# Fitting a nanobody to a YCII-related protein

A surface that mixes small nonpolar side chains with amides and carboxylates poses a chemical problem: a binder must cover the greasy patches without stranding polar groups away from water. The target here, a YCII-related domain-containing protein from Mycobacteriaceae, presents such a surface across a helical region and a neighbouring strand and loop.

Target sequence: MSAAPASLFLFRLIPPRPDFAQTMTDVEQQAMAQHMTYWETLLAAGRVVVYGPVADPEGVWGLGVLRAGDRAEALAIADADPSVVAGINTYEVLEILNGATG

Starting nanobody sequence: QVQLQESGGGLVQAGGSLRLSCAASGSISGLLSIGWYRQAPGKQRELLASIVYGRLKMYADSVKDRFTISRDNAKNTVYLQINSLKPEDTAVYYCNSVGYAGRGEFDDYWGQGTQVTVSS

Predicted structure:
């Protein structure tokens, strides 16, 4: 854990359609495989509190909780997501106010 | 690599029920998705029901009151219970799975299909 406080940011990866996980094309699958590696790397570098797919009845979407110095840094991390770069997924980034971690 | 084999189709009167089975040649517990589609002649293939990440059951609105997906991991088998059948449910029913093979590859497999015919 860093001695300097980092802010926490909600990252929501928004798929292009509610059944995306079940119906990916080959191109989408390729981008998502790179996306999975990217988040594994972020986790290993200590930049992620938690990430994973969310069991939303309206369709699976991706959650990440990022450690970043400010919103601009969190956005830069989100913009670099391979599935976002490929134009497949979009995202939301929101600061978590007064966040607590275990 | 997963191979999928559907069974349980057949001829049934309207209002009847069938239980379709999809037997997988390997473990289904680690699949990203496994589920059921149907395709009637001259129509596009339609996603009906799926189990996503081994836990989330999703249904098309058109069938959610009548169809139930379930699984038996010990048998590597997924079931689709199709109740209150109507002539418009007549179609070939397909099992489909998606798994992550690692290192940038997803595996997408289809069964051969099983015919369901609903008579009035």
């Amino acid at each position: 854990m860093s001695a300097a406080p980092a802010s926490l940011f909600l990252f929501r990866l928004i798929p292009p359609r509610p059944d995306f996980a079940q119906t990916m094309t080959d191109v989408e699958q390729q981008a998502m495989a790179q996306h999975m590696t990217y988040w594994e790397t972020l986790l290993a570098a200590g930049r992620v509190v938690v990430y994973g797919p969310v069991a939303d009845p309206e369709g699976v979407w991706g959650l990440g909780v990022l450690r970043a110095g400010d919103r601009a840094e969190a956005l830069a991390i989100a913009d670099a997501d391979p599935s976002v770069v490929a134009g497949i997924n979009t995202y939301e980034v929101l600061e978590i106010l007064n966040g607590a971690t275990g | 690599q997963v191979q999928l084999q559907e069974s349980g189709g057949g001829l049934v009167q309207a209002g009847g029920s069938l239980r379709l089975s999809c037997a997988a040649s390997g473990s289904i517990s680690g699949l990203l998705s496994i589920g059921w589609y149907r395709q009637a002649p001259g129509k596009q293939r339609e996603l009906l029901a799926s189990i996503v990440y081994g836990r989330l059951k999703m249904y098309a609105d058109s069938v959610k009151d009548r169809f139930t997906i379930s699984r038996d991991n010990a048998k590597n088998t997924v079931y689709l219970q199709i109740n209150s059948l109507k002539p418009e449910d007549t179609a070939v029913y397909y099992c489909n799975s998606v798994g992550y093979a690692g290192r940038g590859e997803f595996d997408d497999y289809w069964g051969q299909g099983t015919q369901v015919t609903v008579s009035s």

All structures and outcomes described here are computational predictions rather than measurements. Residues are numbered sequentially along each chain, not by an antibody scheme.

In the starting model, binder Leu32 and Ser33 in CDR1 rest against target Ala21 and Gln22, respectively. In CDR2, Ser50 hydrogen-bonds to target Gln22, Val52 touches target Gln22 and Val60, and Tyr53 covers target Pro53 and Val60. In CDR3, Tyr100 and Phe106 lie against the target helix bearing Ala33 and Met36.

## Candidate 1: L56F

Judged against the starting design, L56F confers diminished predicted binding. Binder Leu56 in CDR2 touches Ala55 in the target loop, whereas the phenylalanine variant has no reliable placement on the target. The larger, stiffer ring may fit poorly in this background, and leucine stays.

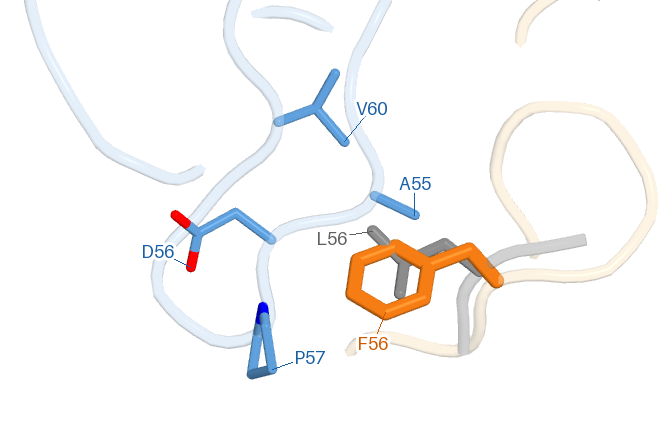
L56F is shown with target Ala55, Asp56, Pro57 and Val60, with the old side chain gray, the new one orange and the target residues blue. In every panel, a dashed line is a polar contact in that particular model; some don't hold up in repeat predictions, and the text doesn't count them.

## Candidate 2: N96F

Consider N96F: relative to the starting design, predicted affinity is lowered. Binder Asn96, at the base of CDR3, only grazes target Gln22. Replacing its small amide with an aromatic ring leaves the binding geometry uncertain, so no new contacts can explain the loss. The mutation is dropped.

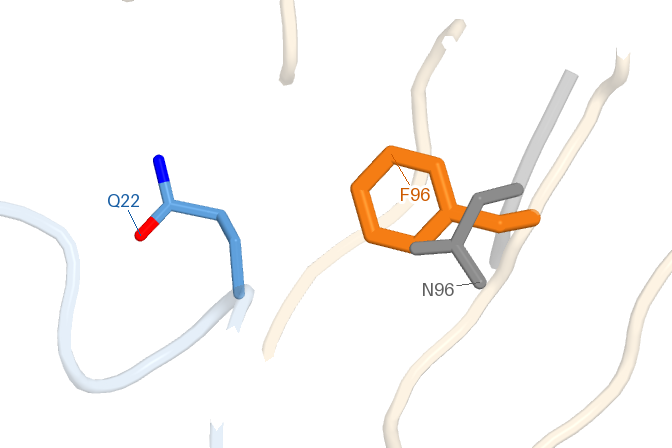
N96F is shown beside target Gln22.

## Candidate 3: L32I and L56F

With L32I and L56F, predicted affinity rises, and this becomes the best design so far. Binder Ile32 keeps leucine's contact with target Ala21. Phe56 now spreads beyond target Ala55 to Asp56, Pro57 and Val60, while binder framework residue Leu47 meets target Gln22.

Since L56F alone is unfavorable, L32I makes the difference. Isoleucine branches closer to the backbone and may subtly reposition CDR1, although its unchanged contact does not reveal a mechanism.

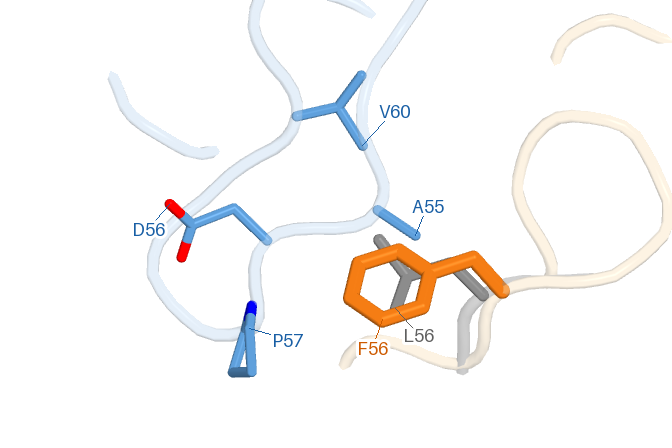
L56F is shown against target Ala55, Asp56, Pro57 and Val60.

## Candidate 4: F56L

Assuming the binder acquires F56L, the complex is expected to be more stable than with the best design so far. The restored leucine touches target Ala55 and Asp56 but gives up Pro57 and Val60. Meanwhile, binder Val52 settles on target Val60, and binder Met58 reaches target Gly59.

The smaller side chain may let its neighbours sit better in this arrangement. The design carried forward differs from the start only by L32I, which isolates that mutation's benefit.

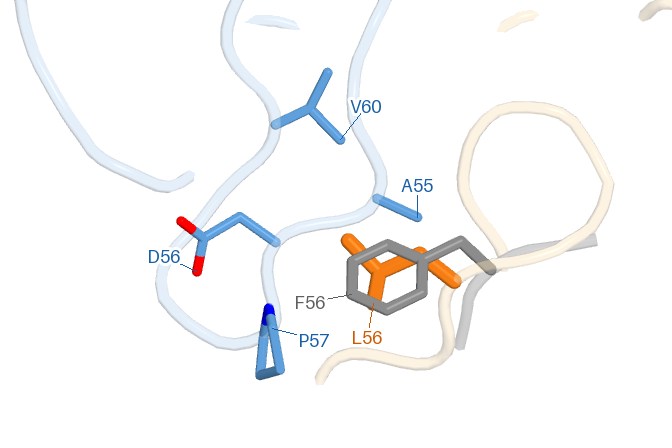
F56L is shown with target Ala55, Asp56, Pro57 and Val60.

## Candidate 5: L56F, N96F and Y100L

The set L56F, N96F and Y100L greatly underperforms the best design so far in prediction. Beforehand, binder Leu56 touches target Ala55 and Asp56, Asn96 skims target Gln22, and Tyr100 covers target Ala33 and Met36. Afterwards, no dependable complex emerges. Losing tyrosine's broad face on the helix could matter, but the mutations cannot be separated, and none is kept.

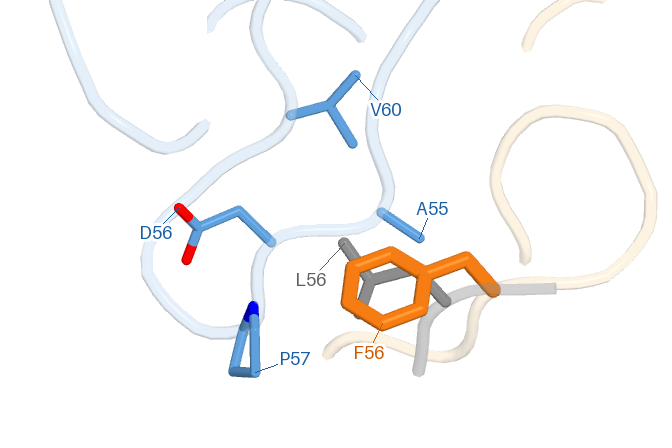
L56F is shown near target Ala55, Asp56, Pro57 and Val60.

## Candidate 6: N96F and Y100L

Judged against the best design so far, N96F with Y100L confers greatly diminished predicted binding. The model again cannot place the binder reliably, leaving no evidence that Leu100 replaces tyrosine on target Ala33 and Met36, or that Phe96 engages target Gln22. L56F is thus unnecessary for a large loss, though the share of each remaining mutation is unknown.

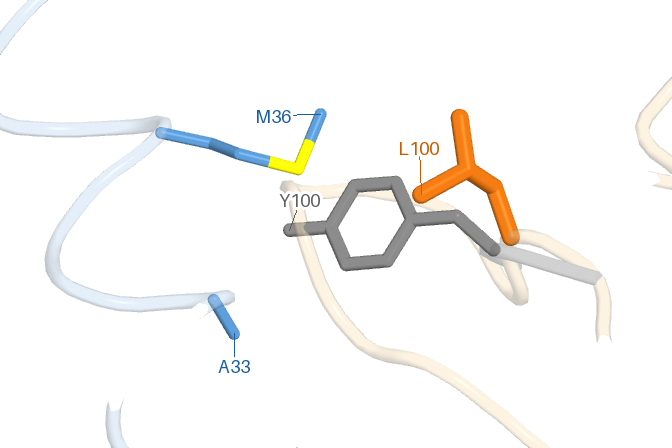
Y100L is shown with target Ala33 and Met36.

## Candidate 7: I32V and V98G

Consider I32V with V98G: relative to the best design so far, predicted affinity is sharply lowered. Binder Ile32 rests on target Ala21, and Val98 in CDR3 brushes target Ala21, Gln22 and Gln29. Both mutations remove nonpolar bulk, and glycine also frees the backbone. Either effect might explain why the variant lacks a well-defined position on the target.

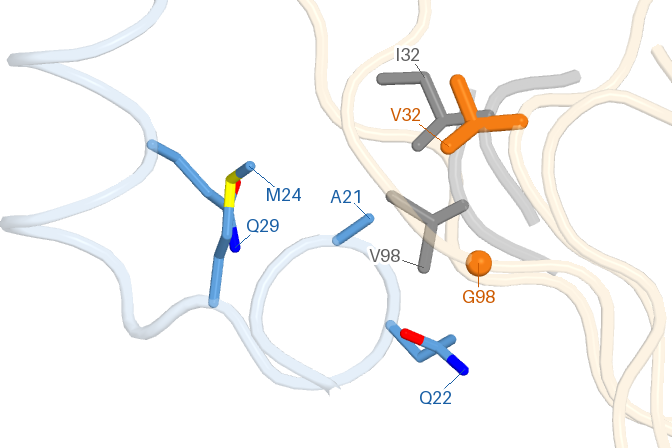
I32V and V98G are shown with target Ala21, Gln22, Met24 and Gln29.

## Candidate 8: Y53D, L56I and D108N

With Y53D, L56I and D108N, predicted affinity falls far below that of the best design so far. In that design, binder Tyr53 lies on target Pro53, Leu56 meets target Ala55 and Asp56, and Asp108 in CDR3 hydrogen-bonds to target Gln29. The variant yields no trustworthy arrangement.

Aromatic rings pair well with proline, whereas aspartate is costly to bury. This makes Y53D a plausible suspect, but the altered branching at 56 and lost charge at 108 may also contribute.

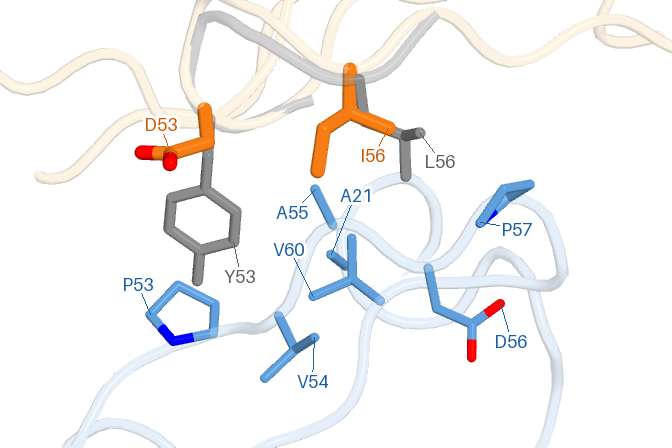
L56I and Y53D are shown on the variant laid onto the earlier design's pose, near target Ala21, Pro53, Ala55, Asp56 and Val60.

## Candidate 9: V52M and M58L

Assuming the binder acquires V52M and M58L, the complex is expected to be much less stable. In the best design so far, binder Val52 touches target Gln22 and Val60, and Met58 lies against target Gly59. The mutations keep both CDR2 positions nonpolar, yet no convincing binding mode remains. Shape therefore seems to matter at one or both sites.

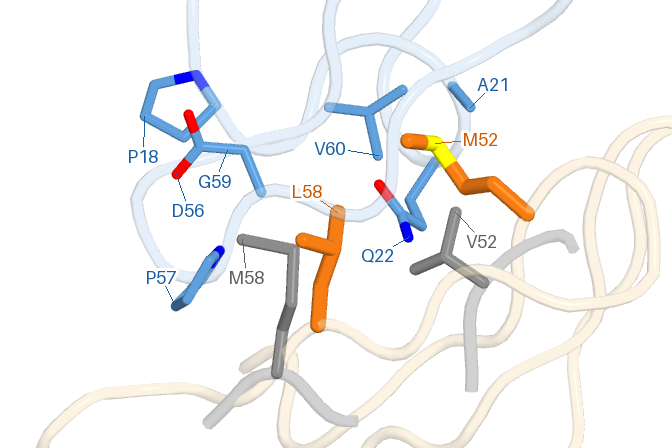
V52M and M58L are shown with target residues including Gln22, Gly59 and Val60.

## Candidate 10: N96F

N96F, now in the Ile32 background, is predicted to underperform the best design so far by a wide margin. Phe96 grazes target Gln22 just as asparagine does. Binder Ile32 loses target Ala21, and binder Asp108 comes close to the similarly negative target Asp26. Here the ring appears to disturb its surroundings without gaining useful packing.

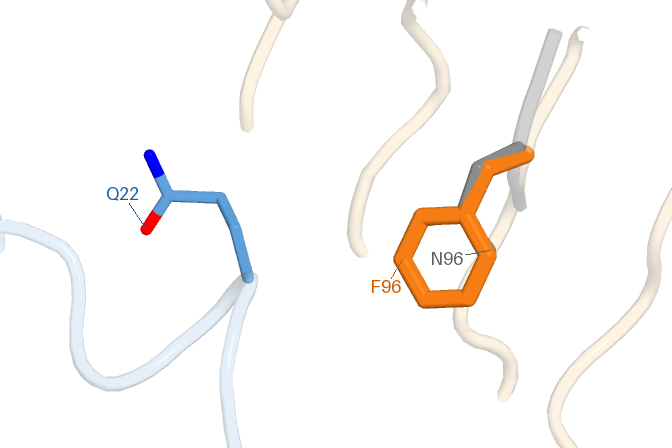
N96F is shown with target Gln22.

## Candidate 11: V98I and G104P

Judged against the best design so far, V98I with G104P confers much weaker predicted binding. Binder Ile98 fits against target Gln22, Met24 and Gln29, where valine makes only glancing contacts. Pro104 in CDR3 loses glycine's faint touch on target Ala33. Binder Ile32 gains target Met24, and binder Ser33 and Tyr37 hydrogen-bond to the target backbone at Ala21 and Gln22, respectively.

Against these gains, binder Leu56, Met58 and Phe106 lose target Asp56, Gly59 and Met24, respectively. Tightening one region seems to loosen others, and proline may also constrain CDR3 unfavorably.

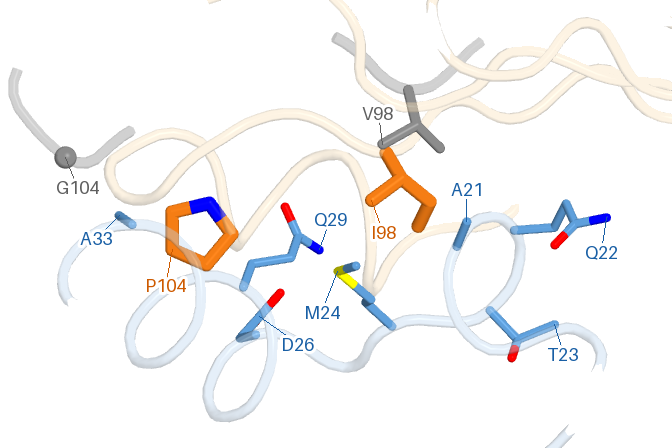
V98I and G104P are shown with target residues including Gln22, Met24, Gln29 and Ala33.

## Candidate 12: G104T

Consider G104T: relative to the best design so far, predicted affinity is lowered. Binder Gly104 skims target Ala33, while threonine leans on target Met36. However, binder Tyr100 loses target Ala33. Together with the proline variant, this suggests that glycine permits a loop shape that suits its neighbours.

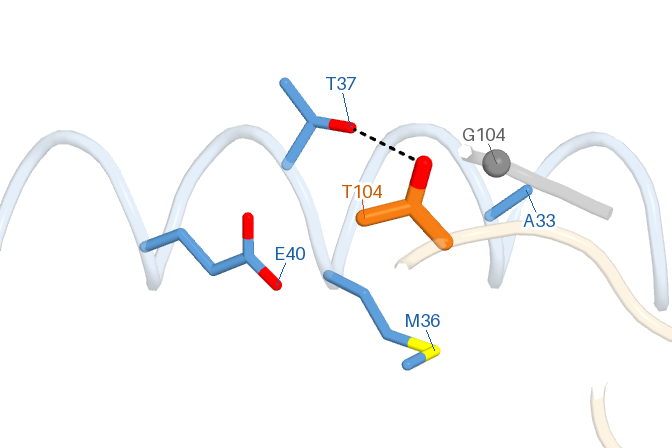
G104T is shown with the old binder laid onto the new pose, beside target Ala33, Met36, Thr37 and Glu40.

## Candidate 13: F106Y

With F106Y, predicted affinity falls steeply. In the best design so far, binder Phe106 nestles among target Met24, Gln29, Met32, Ala33 and Met36. The tyrosine variant cannot be positioned with confidence. If the ring occupies the same largely nonpolar patch, its added hydroxyl may lack room or a hydrogen-bond partner. L32I remains the only mutation carried forward.

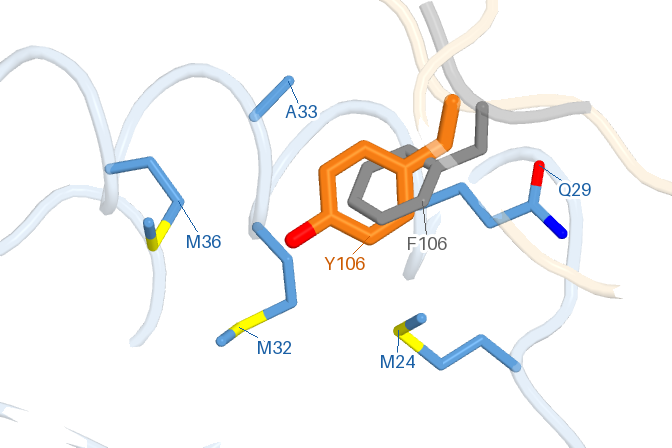
F106Y is shown with target Met24, Gln29, Met32, Ala33 and Met36.

## Candidate 14: L56F, N96F and F106D

Assuming the binder acquires L56F, N96F and F106D, the complex is expected to be more stable, making this the best design so far. The binder shifts on the target. Asp106 makes no lasting contact, giving up phenylalanine's helical patch. Binder Phe96 now presses on target Gln22, and Phe56 adds target Val60 to Ala55 and Asp56.

Binder Ile32 gains target Met24, Ser33 hydrogen-bonds to the backbone of target Ala21, and Leu47 meets target Gln22. Binder Val52 and Met58 release target Gln22 and Gly59, respectively.

L56F and N96F are each unfavorable alone in the Ile32 background. Replacing the ring at 106 with a small, water-loving group may permit an orientation that accommodates them, but the improvement belongs to the whole set.

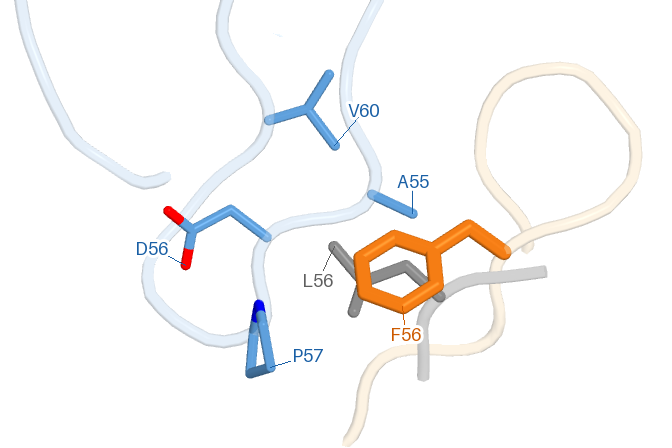
L56F is shown beside target Ala55, Asp56, Pro57 and Val60.

## Candidate 15: G99Y and D107Q

The pair G99Y and D107Q, both in CDR3, greatly underperforms the best design so far in prediction. Gln107 removes a negative charge near target Asp26 but finds no steady partner. Tyr99, like glycine, only brushes target Gln29, and binder Phe96 loses its packing on target Gln22. Any electrostatic relief is apparently outweighed, perhaps because the added bulk distorts the loop.

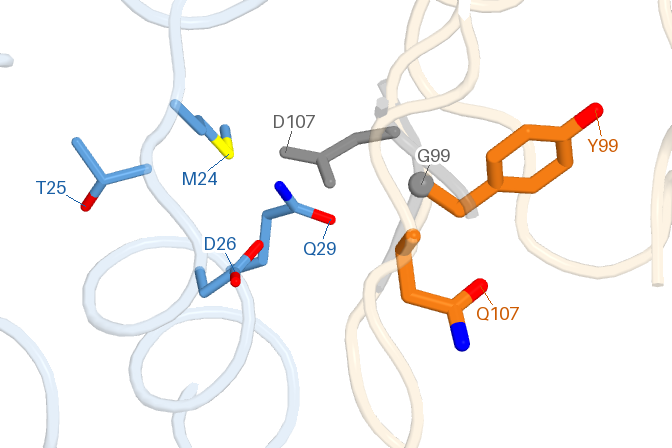
D107Q and G99Y are shown with target Met24, Thr25, Asp26 and Gln29.

## Candidate 16: M58S, F96M and R103S

Judged against the best design so far, M58S, F96M and R103S confer greatly diminished predicted binding. Before mutation, binder Phe96 rests on target Gln22, Met58 skirts target Gln22 and the loop around Gly59, and Arg103 in CDR3 grazes target Ala33, Met36 and Thr37. The variant has no reliable binding geometry. Losing the flat ring on Gln22 is one possible cause, though the lighter contacts may matter too.

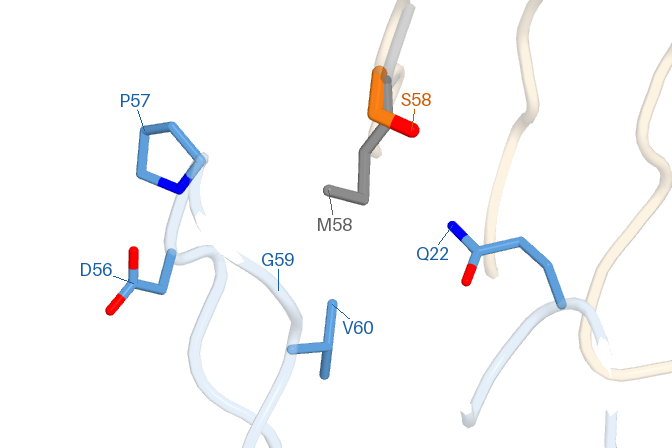
M58S is shown on the variant laid onto the earlier design's pose, with target Gln22, Asp56, Pro57, Gly59 and Val60.

## The resulting design: L32I, L56F, N96F and F106D

Candidate 14 is the best overall. Its predicted binding is far better than that of the start, although confidence in its modelled interface is moderate.

Final sequence: QVQLQESGGGLVQAGGSLRLSCAASGSISGLISIGWYRQAPGKQRELLASIVYGRFKMYADSVKDRFTISRDNAKNTVYLQINSLKPEDTAVYYCFSVGYAGRGEDDDYWGQGTQVTVSS

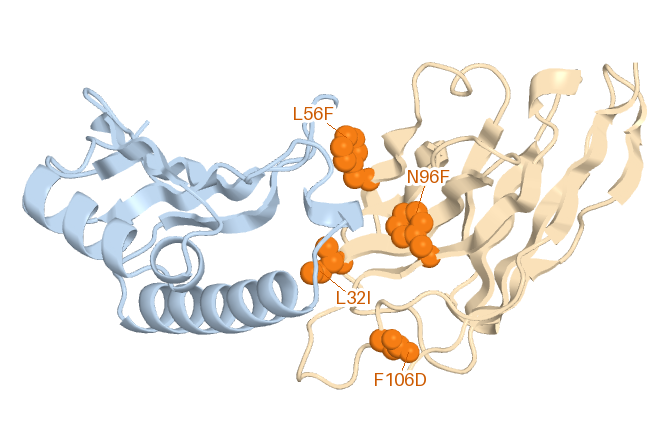
The final complex is shown with the target pale blue, the binder pale orange and the side chains that differ from the start as orange spheres.

## What this target wants from a binder

The predictions favor a binder that surrounds target Gln22, with a hydrogen bond from Ser50 and packing from Ser33, Leu47, Phe96 and Val98. Next to this cluster, they favor isoleucine at binder position 32 against target Ala21 and Met24, while the small hydroxyl-bearing Ser33 bonds to the target backbone. Nonpolar and aromatic side chains cover the flanks: binder Val52, Tyr53 and Phe56 on the strand and loop, and Tyr100 and Ala101 on the helix.

Binder positions 56, 96 and 106 are best chosen together. Leucine, asparagine and phenylalanine suit the earlier orientation, while two phenylalanines and an aspartate suit the preferred, shifted one.

In the backgrounds tried, the predictions disfavor tyrosine at 106, replacement of Gly104, and combinations that remove the rings at 53 or 100 or trim positions 32 and 98. Binder Asp107 and Asp108 remain near target Asp26, a possible source of repulsion, but neither is mutated alone, so the value of neutralizing them is unresolved. Above all, the predictions warn against adding a local contact at the expense of packing elsewhere.